Client: The target is a bacterial TIR domain-containing protein.

Target sequence: MAYRSRVYACFDGDSDIRYYYLMKAWKQSDYTSFTFSDAHDLNYAFDSSQRESILAQLRTRFDSSKTFVILIGDRTRLLRKFVPWEIDQAISRKLPIICVNLSNLREMDSQRCPDKLKVALAIHIPFGQKILEYALDNWPASAESHRKAGQTGPFHFKPEVYTRLGL

Starting minibinder: QRPELRPLTPRQQQILARFRAEMERIRANYQARVARGEMDPATVARKMAFYESAIDLMARYMQTPGGLDALLRELQ

This is the structural model for those sequences.
């Protein structure tokens, strides 16, 4: 089930690492059921002469991933080394895509979101444990249905979802 | 902002120790690159400060029940 599915986490490894660590702490301290495929661990050894070796390791992580989660920070759309490739992989592999707005917007963040994700079949949520767990539990099935119907573009949860979560 | 922090539980201490060990492996990799002249020490210091800050914030979160909203406001 989605609760045990590996999650590929994509983010700015410098400025957004603290949000990623908060997400990992939710997993550890709250006994959450999701597991991240951690692209950042591979990237800490990055240097430009090893790009193809790093990409091979990222492909292996994608092979075991069921969901793609990207943190949308103020610099995410400016990253040119790996993030564009990771977005392309998530789309080409037809993974469910969850965009997490570090601006805390409940809808697609038109100022921060990378261009490819503005029109992609993706759900956009604010940063928070309850809403991310809800998205991990519910978005994969909905994304599959929308994809089979030929639908694309940004998706958002209705306000009633947030109300039920106490948000 | 929170005046009183819970002591870390043994499990939380283990989790933090795991993240600190990961951070030290990252530091060792960067230091090896400095020794080869591929990276300067100031750049390593800046990158490691992000990891240190992230681990410190995670520890504060673990010790502050219901403090996530306050932490998110600090990060905004």

Consultant: All structures and outcomes here are computed predictions, with no experimental check.

Client: The first round changes binder Arg11 to Tyr and Tyr51 to Glu. What happens?

Consultant: Predicted binding is weaker, so the starting design remains our reference, the best so far. Neither version has a reliable placement on the target, so contacts cannot explain the difference.

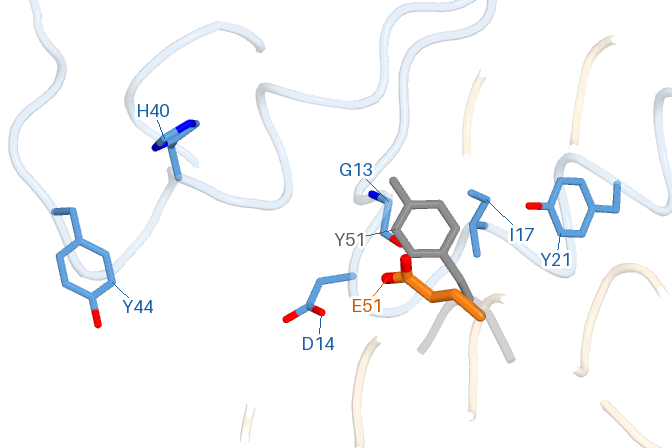
Binder Tyr51 to Glu near target Ile17 and Tyr21, with the old side chain gray, the new one orange and target residues blue. Here and below, any dashes link polar atoms that lie close in one sampled model; only those that persist from model to model count as bonds in the text.

Client: What about changing Ala54, Leu57 and Tyr61 all to Ile?

Consultant: Computed binding goes down. Three beta-branched side chains might strain the binder's second helix, but there is no dependable pose to support that inference.

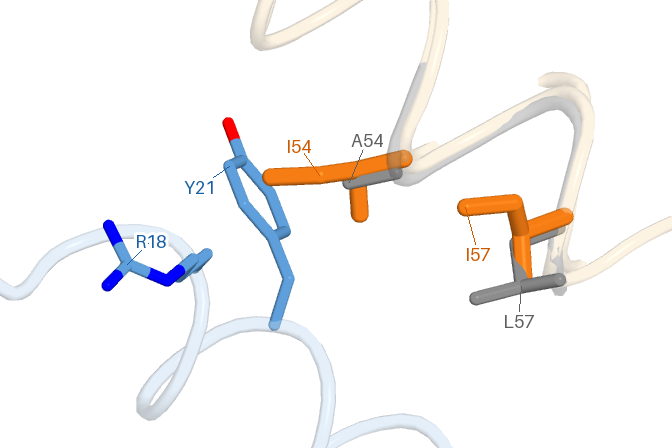
Ala54 to Ile and Leu57 to Ile near target Arg18 and Tyr21, with the old binder laid onto the new pose.

Client: And Phe19 to Leu, Arg33 to Asp and Leu75 to Gln?

Consultant: Together they are predicted to impair binding. The binder's first helix loses an aromatic ring and has a charge reversed, while its third loses a hydrophobic side chain. Placement stays uncertain.

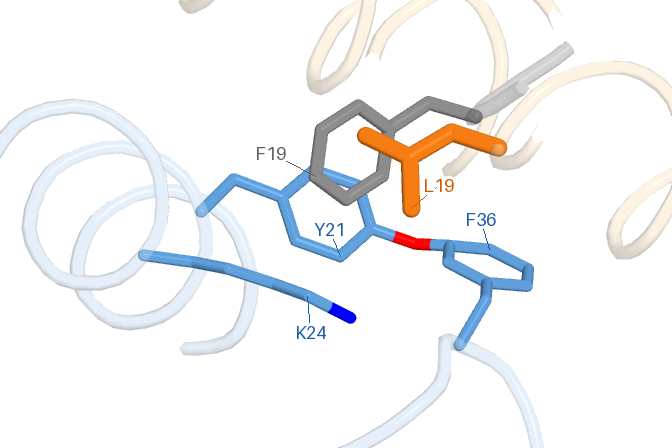
Phe19 to Leu near target Tyr21, Lys24 and Phe36.

Client: How does Tyr61 to Val fare alone?

Consultant: It is predicted to bind worse. A large ring on the binder's second helix gives way to a small branched group, though no trustworthy contacts show what is lost.

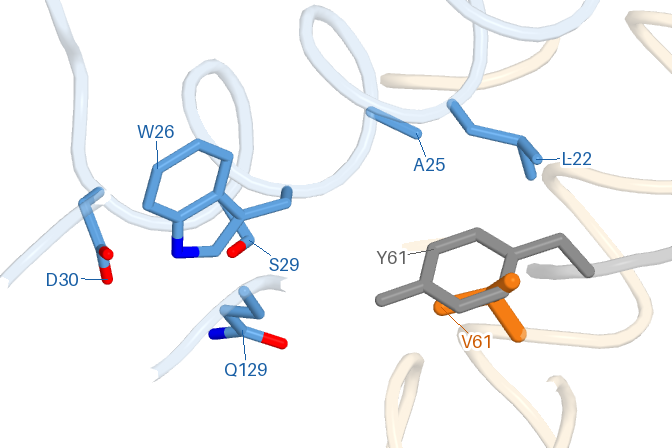
Tyr61 to Val near target Leu22, Ala25 and Trp26.

Client: What does Ile15 to Gln do?

Consultant: Computed binding is about the same, and the reference stays. Making this first-helix position polar leaves the binder's pose unresolved.

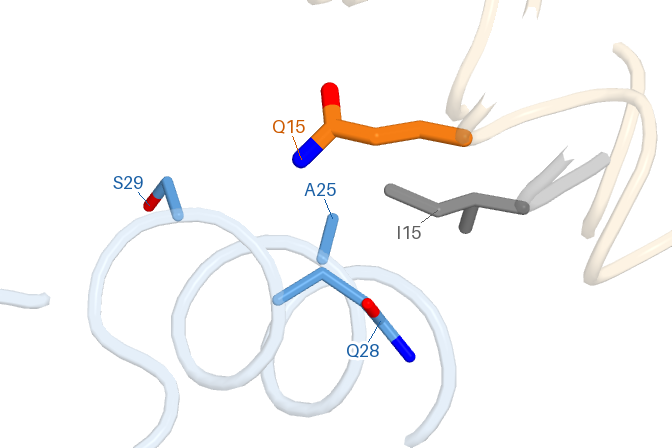
Ile15 to Gln near target Ala25, Gln28 and Ser29.

Client: How about Asn29 to Leu, Arg33 to Val and Leu72 to Val?

Consultant: Predicted binding is weaker. The binder's first helix becomes more hydrophobic and a third-helix side chain shrinks, with no credible interface to interpret.

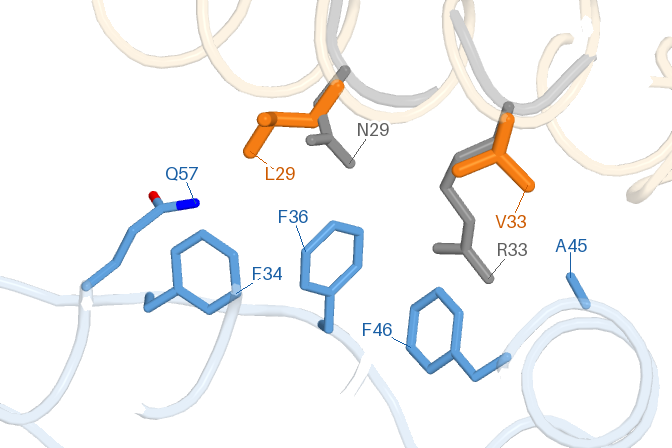
Arg33 to Val and Asn29 to Leu near target Phe36, Ala45 and Phe46, with the old binder laid onto the new pose.

Client: And Met58 to Tyr?

Consultant: Computed binding goes down. A rigid ring replaces a flexible chain on the binder's second helix, but without a settled pose the cause is unclear.

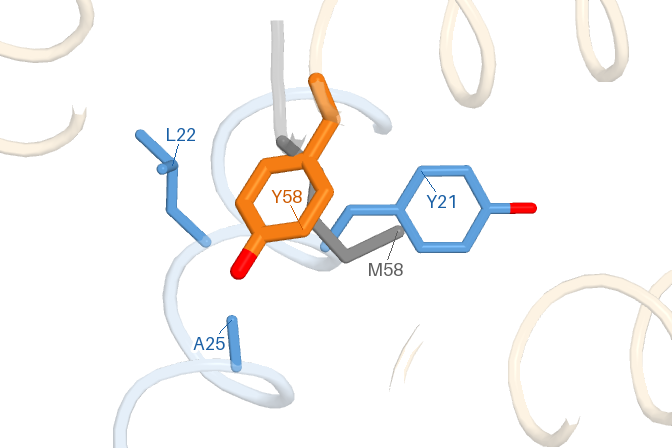
Met58 to Tyr near target Tyr21, Leu22 and Ala25.

Client: What comes of Phe50 to Asn?

Consultant: Predicted binding is far stronger, and this becomes the reference. The binder now has a well-defined pose, in which Asn50, on its second helix, hydrogen-bonds to both the backbone and the side chain of target Asp14. An amide can donate hydrogen bonds that a phenyl ring cannot, which probably suits this acidic loop.

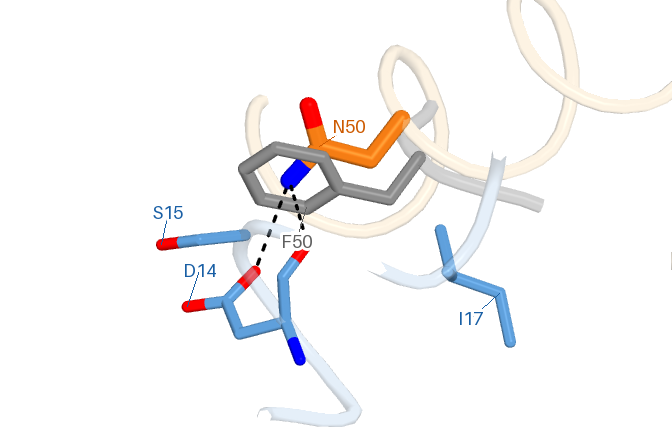
Phe50 to Asn near target Asp14, Ser15 and Ile17.

Client: From there, what about Arg11 to Asn, Arg33 to Trp and Leu57 to Phe?

Consultant: That combination is predicted to bind worse. Binder position 11 loses a glancing contact with target Gln28. Binder Arg33 grazes target Tyr44, Ala45 and Phe46, whereas Trp rests on target Leu42. Binder position 57 meets target Arg18 and Leu22 either way.

The pose shifts, and despite gains such as a salt bridge from binder Glu22 to target Lys24, binder Asn50 loses its bond to the target Asp14 backbone. That loss may contribute.

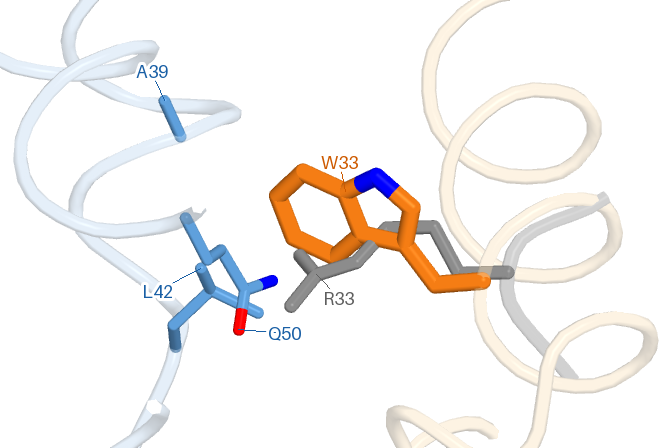
Arg33 to Trp near target Ala39 and Leu42, with the old binder laid onto the new pose.

Client: What about Lys47 to Arg, Tyr51 to Arg and Asp69 to Val?

Consultant: Computed binding goes down. Binder Lys47 forms a salt bridge with target Asp14, which Arg only brushes. Binder position 51 keeps target Ile17 but trades packing against target Tyr21 for a hydrogen bond. On the binder's third helix, Val69 loses Asp's hydrogen bonds to the backbone of target Gln129 and Lys130. These losses plausibly outweigh new packing by binder Leu75, but their effects cannot be separated.

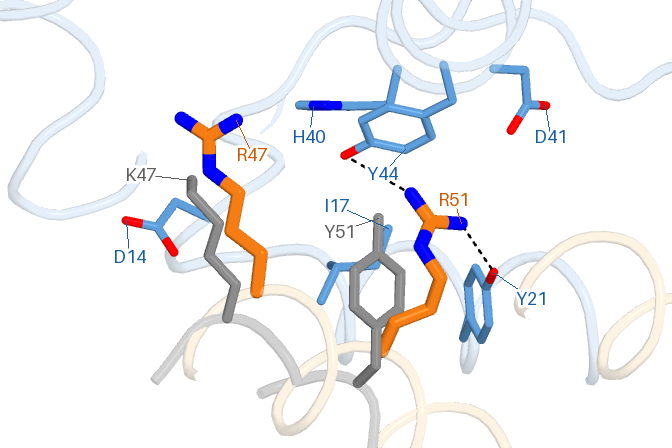
Tyr51 to Arg and Lys47 to Arg near target Asp14, Ile17 and Tyr21.

Client: And Arg25 to His, Asn29 to Ile and Ala54 to Tyr?

Consultant: Predicted binding is far weaker, and the pose becomes unreliable. In the reference, binder Arg25 and Asn29 make no consistent target contact, while Ala54 nestles against target Ile17, Arg18 and Tyr21. Crowding by Tyr is a likely cause, though this round does not isolate it.

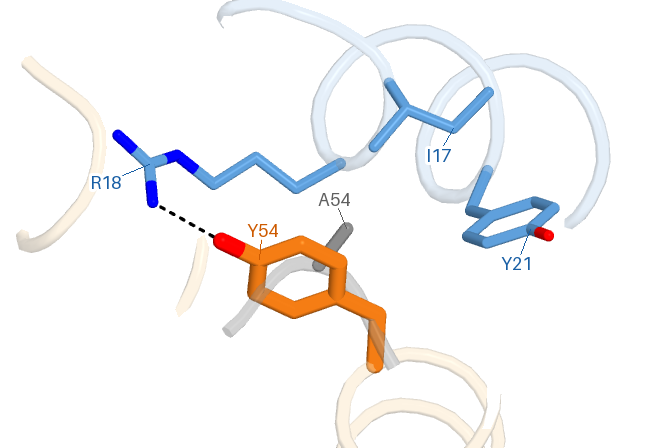
Ala54 to Tyr near target Ile17, Arg18 and Tyr21.

Client: What happens with Arg25 to Asp and Met58 to Tyr?

Consultant: Computed binding goes down sharply, leaving no dependable pose. Of the two original binder residues, only Met58 steadily contacts the target, at Tyr21 and Ala25. A stiff ring may fit poorly against that helix, consistent with the earlier result for Met58 to Tyr alone.

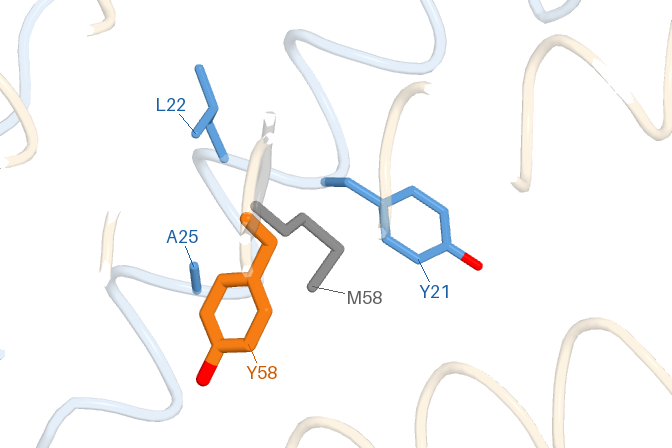
Met58 to Tyr beside target Tyr21, Leu22 and Ala25.

Client: How about Glu22 to Leu with Ala54 to Lys?

Consultant: The pair is predicted to impair binding greatly, and the binder's placement becomes uncertain. Binder Glu22 has no regular target partner, so suspicion again falls on position 54. Lys would put a long, positive chain where a methyl group fits beside target Arg18.

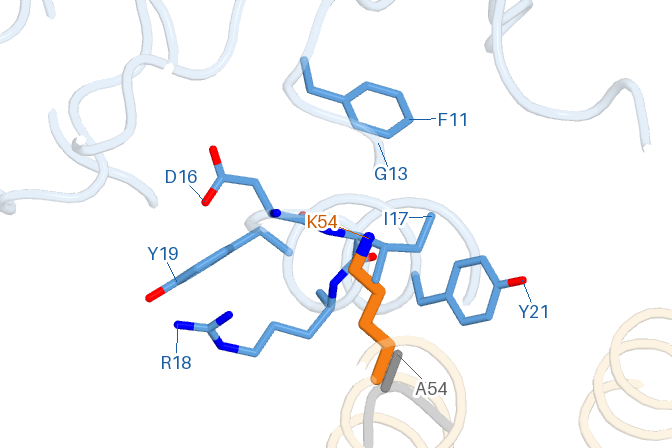
Ala54 to Lys near target Ile17, Arg18 and Tyr21, with the variant laid onto the earlier pose.

Client: What about Phe19 to Tyr, Glu22 to His and Ser53 to Glu?

Consultant: Computed binding goes up, and all three enter the reference. Binder Tyr19 preserves the ring's packing against target Tyr21 and Lys24 and adds a hydrogen bond to that lysine. Two binder positions without steady contacts now engage: His22 lies against target Tyr44, and Glu53 packs and forms a salt bridge with target Arg18. Each could help, but none can be credited alone.

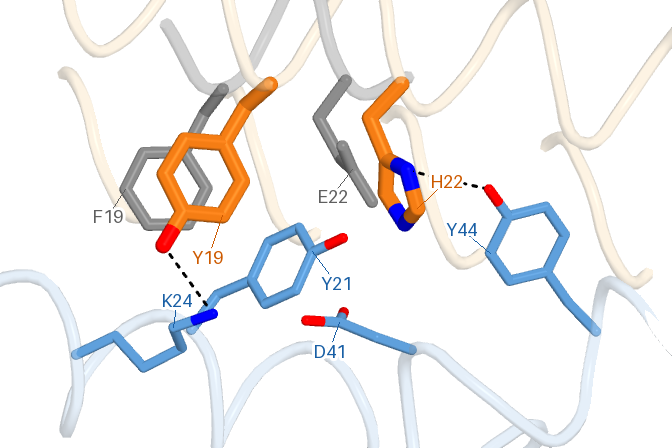
Phe19 to Tyr and Glu22 to His near target Tyr21, Lys24 and Tyr44.

Client: And Arg33 to Gln, Glu53 to Lys and Leu72 to Tyr?

Consultant: That variant is predicted to bind far worse, with no reliable pose. Binder Lys53 replaces the partner of target Arg18 with a like charge, suggesting repulsion. Enlarging binder Leu72 could also spoil its fit against target Phe127, while binder Arg33 has only light contacts to lose.

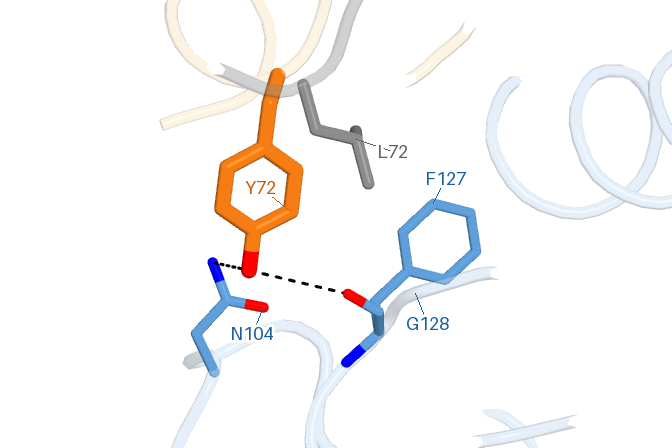
Leu72 to Tyr near target Asn104, Phe127 and Gly128.

Client: What do Met62 to Phe and Leu71 to Phe do?

Consultant: They are predicted to improve binding, and both join the reference. Binder Met62 has no steady target contact, whereas Phe reaches target Ala25. On the binder's third helix, Phe71 packs against target Leu22, which Leu only skims. The rings probably cover this hydrophobic patch more fully, although binder Leu68 loses contact with target Phe127.

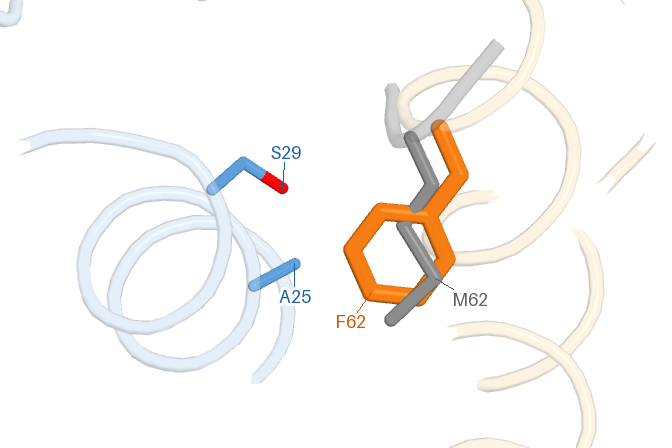
Met62 to Phe near target Ala25 and Ser29.

Client: And Tyr61 to Arg?

Consultant: Predicted binding is much weaker, and the pose is no longer trustworthy. Binder Tyr61 lies across target Leu22, Ala25 and Trp26. A flexible, charged chain is probably a poor replacement for a ring on that nonpolar surface.

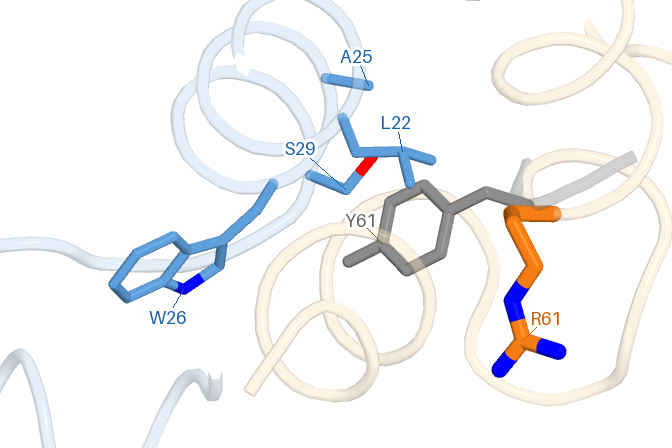
Tyr61 to Arg near target Leu22, Ala25 and Trp26, with the variant laid onto the earlier pose.

Client: Which design is best overall?

Consultant: The one carrying Phe19 to Tyr, Glu22 to His, Phe50 to Asn, Ser53 to Glu, Met62 to Phe and Leu71 to Phe. It is predicted to bind far better than the start, with a confidently modelled interface.

Final sequence: QRPELRPLTPRQQQILARYRAHMERIRANYQARVARGEMDPATVARKMANYEEAIDLMARYFQTPGGLDAFLRELQ

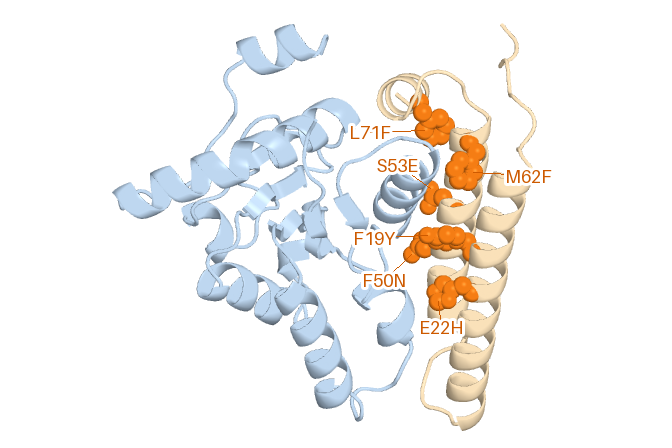
The final complex, with the target pale blue, the binder pale orange and side chains differing from the start as orange spheres.

Client: So what does this target want from a binder?

Consultant: The predictions favor a hydrophobic face, carried mainly by the binder's second helix, between two polar anchors. At one end, target Asp14 takes hydrogen bonds from binder Asn50, the only gain traced to a single substitution, and salt bridges from binder Arg46 and Lys47. At the other, binder Asp69 bonds to the backbone of target Gln129 and Lys130.

Between them, the favored binder has a small Ala54, with Tyr19, Tyr51 and flexible Met58 around target Tyr21, and rings at 61, 62 and 71 over the patch formed by target Leu22, Ala25 and Trp26. Binder Glu53 appears to suit target Arg18, although the final model shows only packing there.

The predictions argue against Phe at binder position 50, Tyr at 58, and Val or Arg at 61. Less certainly, since these come in combined substitutions, they also disfavor bulk at 54, positive charge at 53 and removal of the polar contacts at 47 and 69.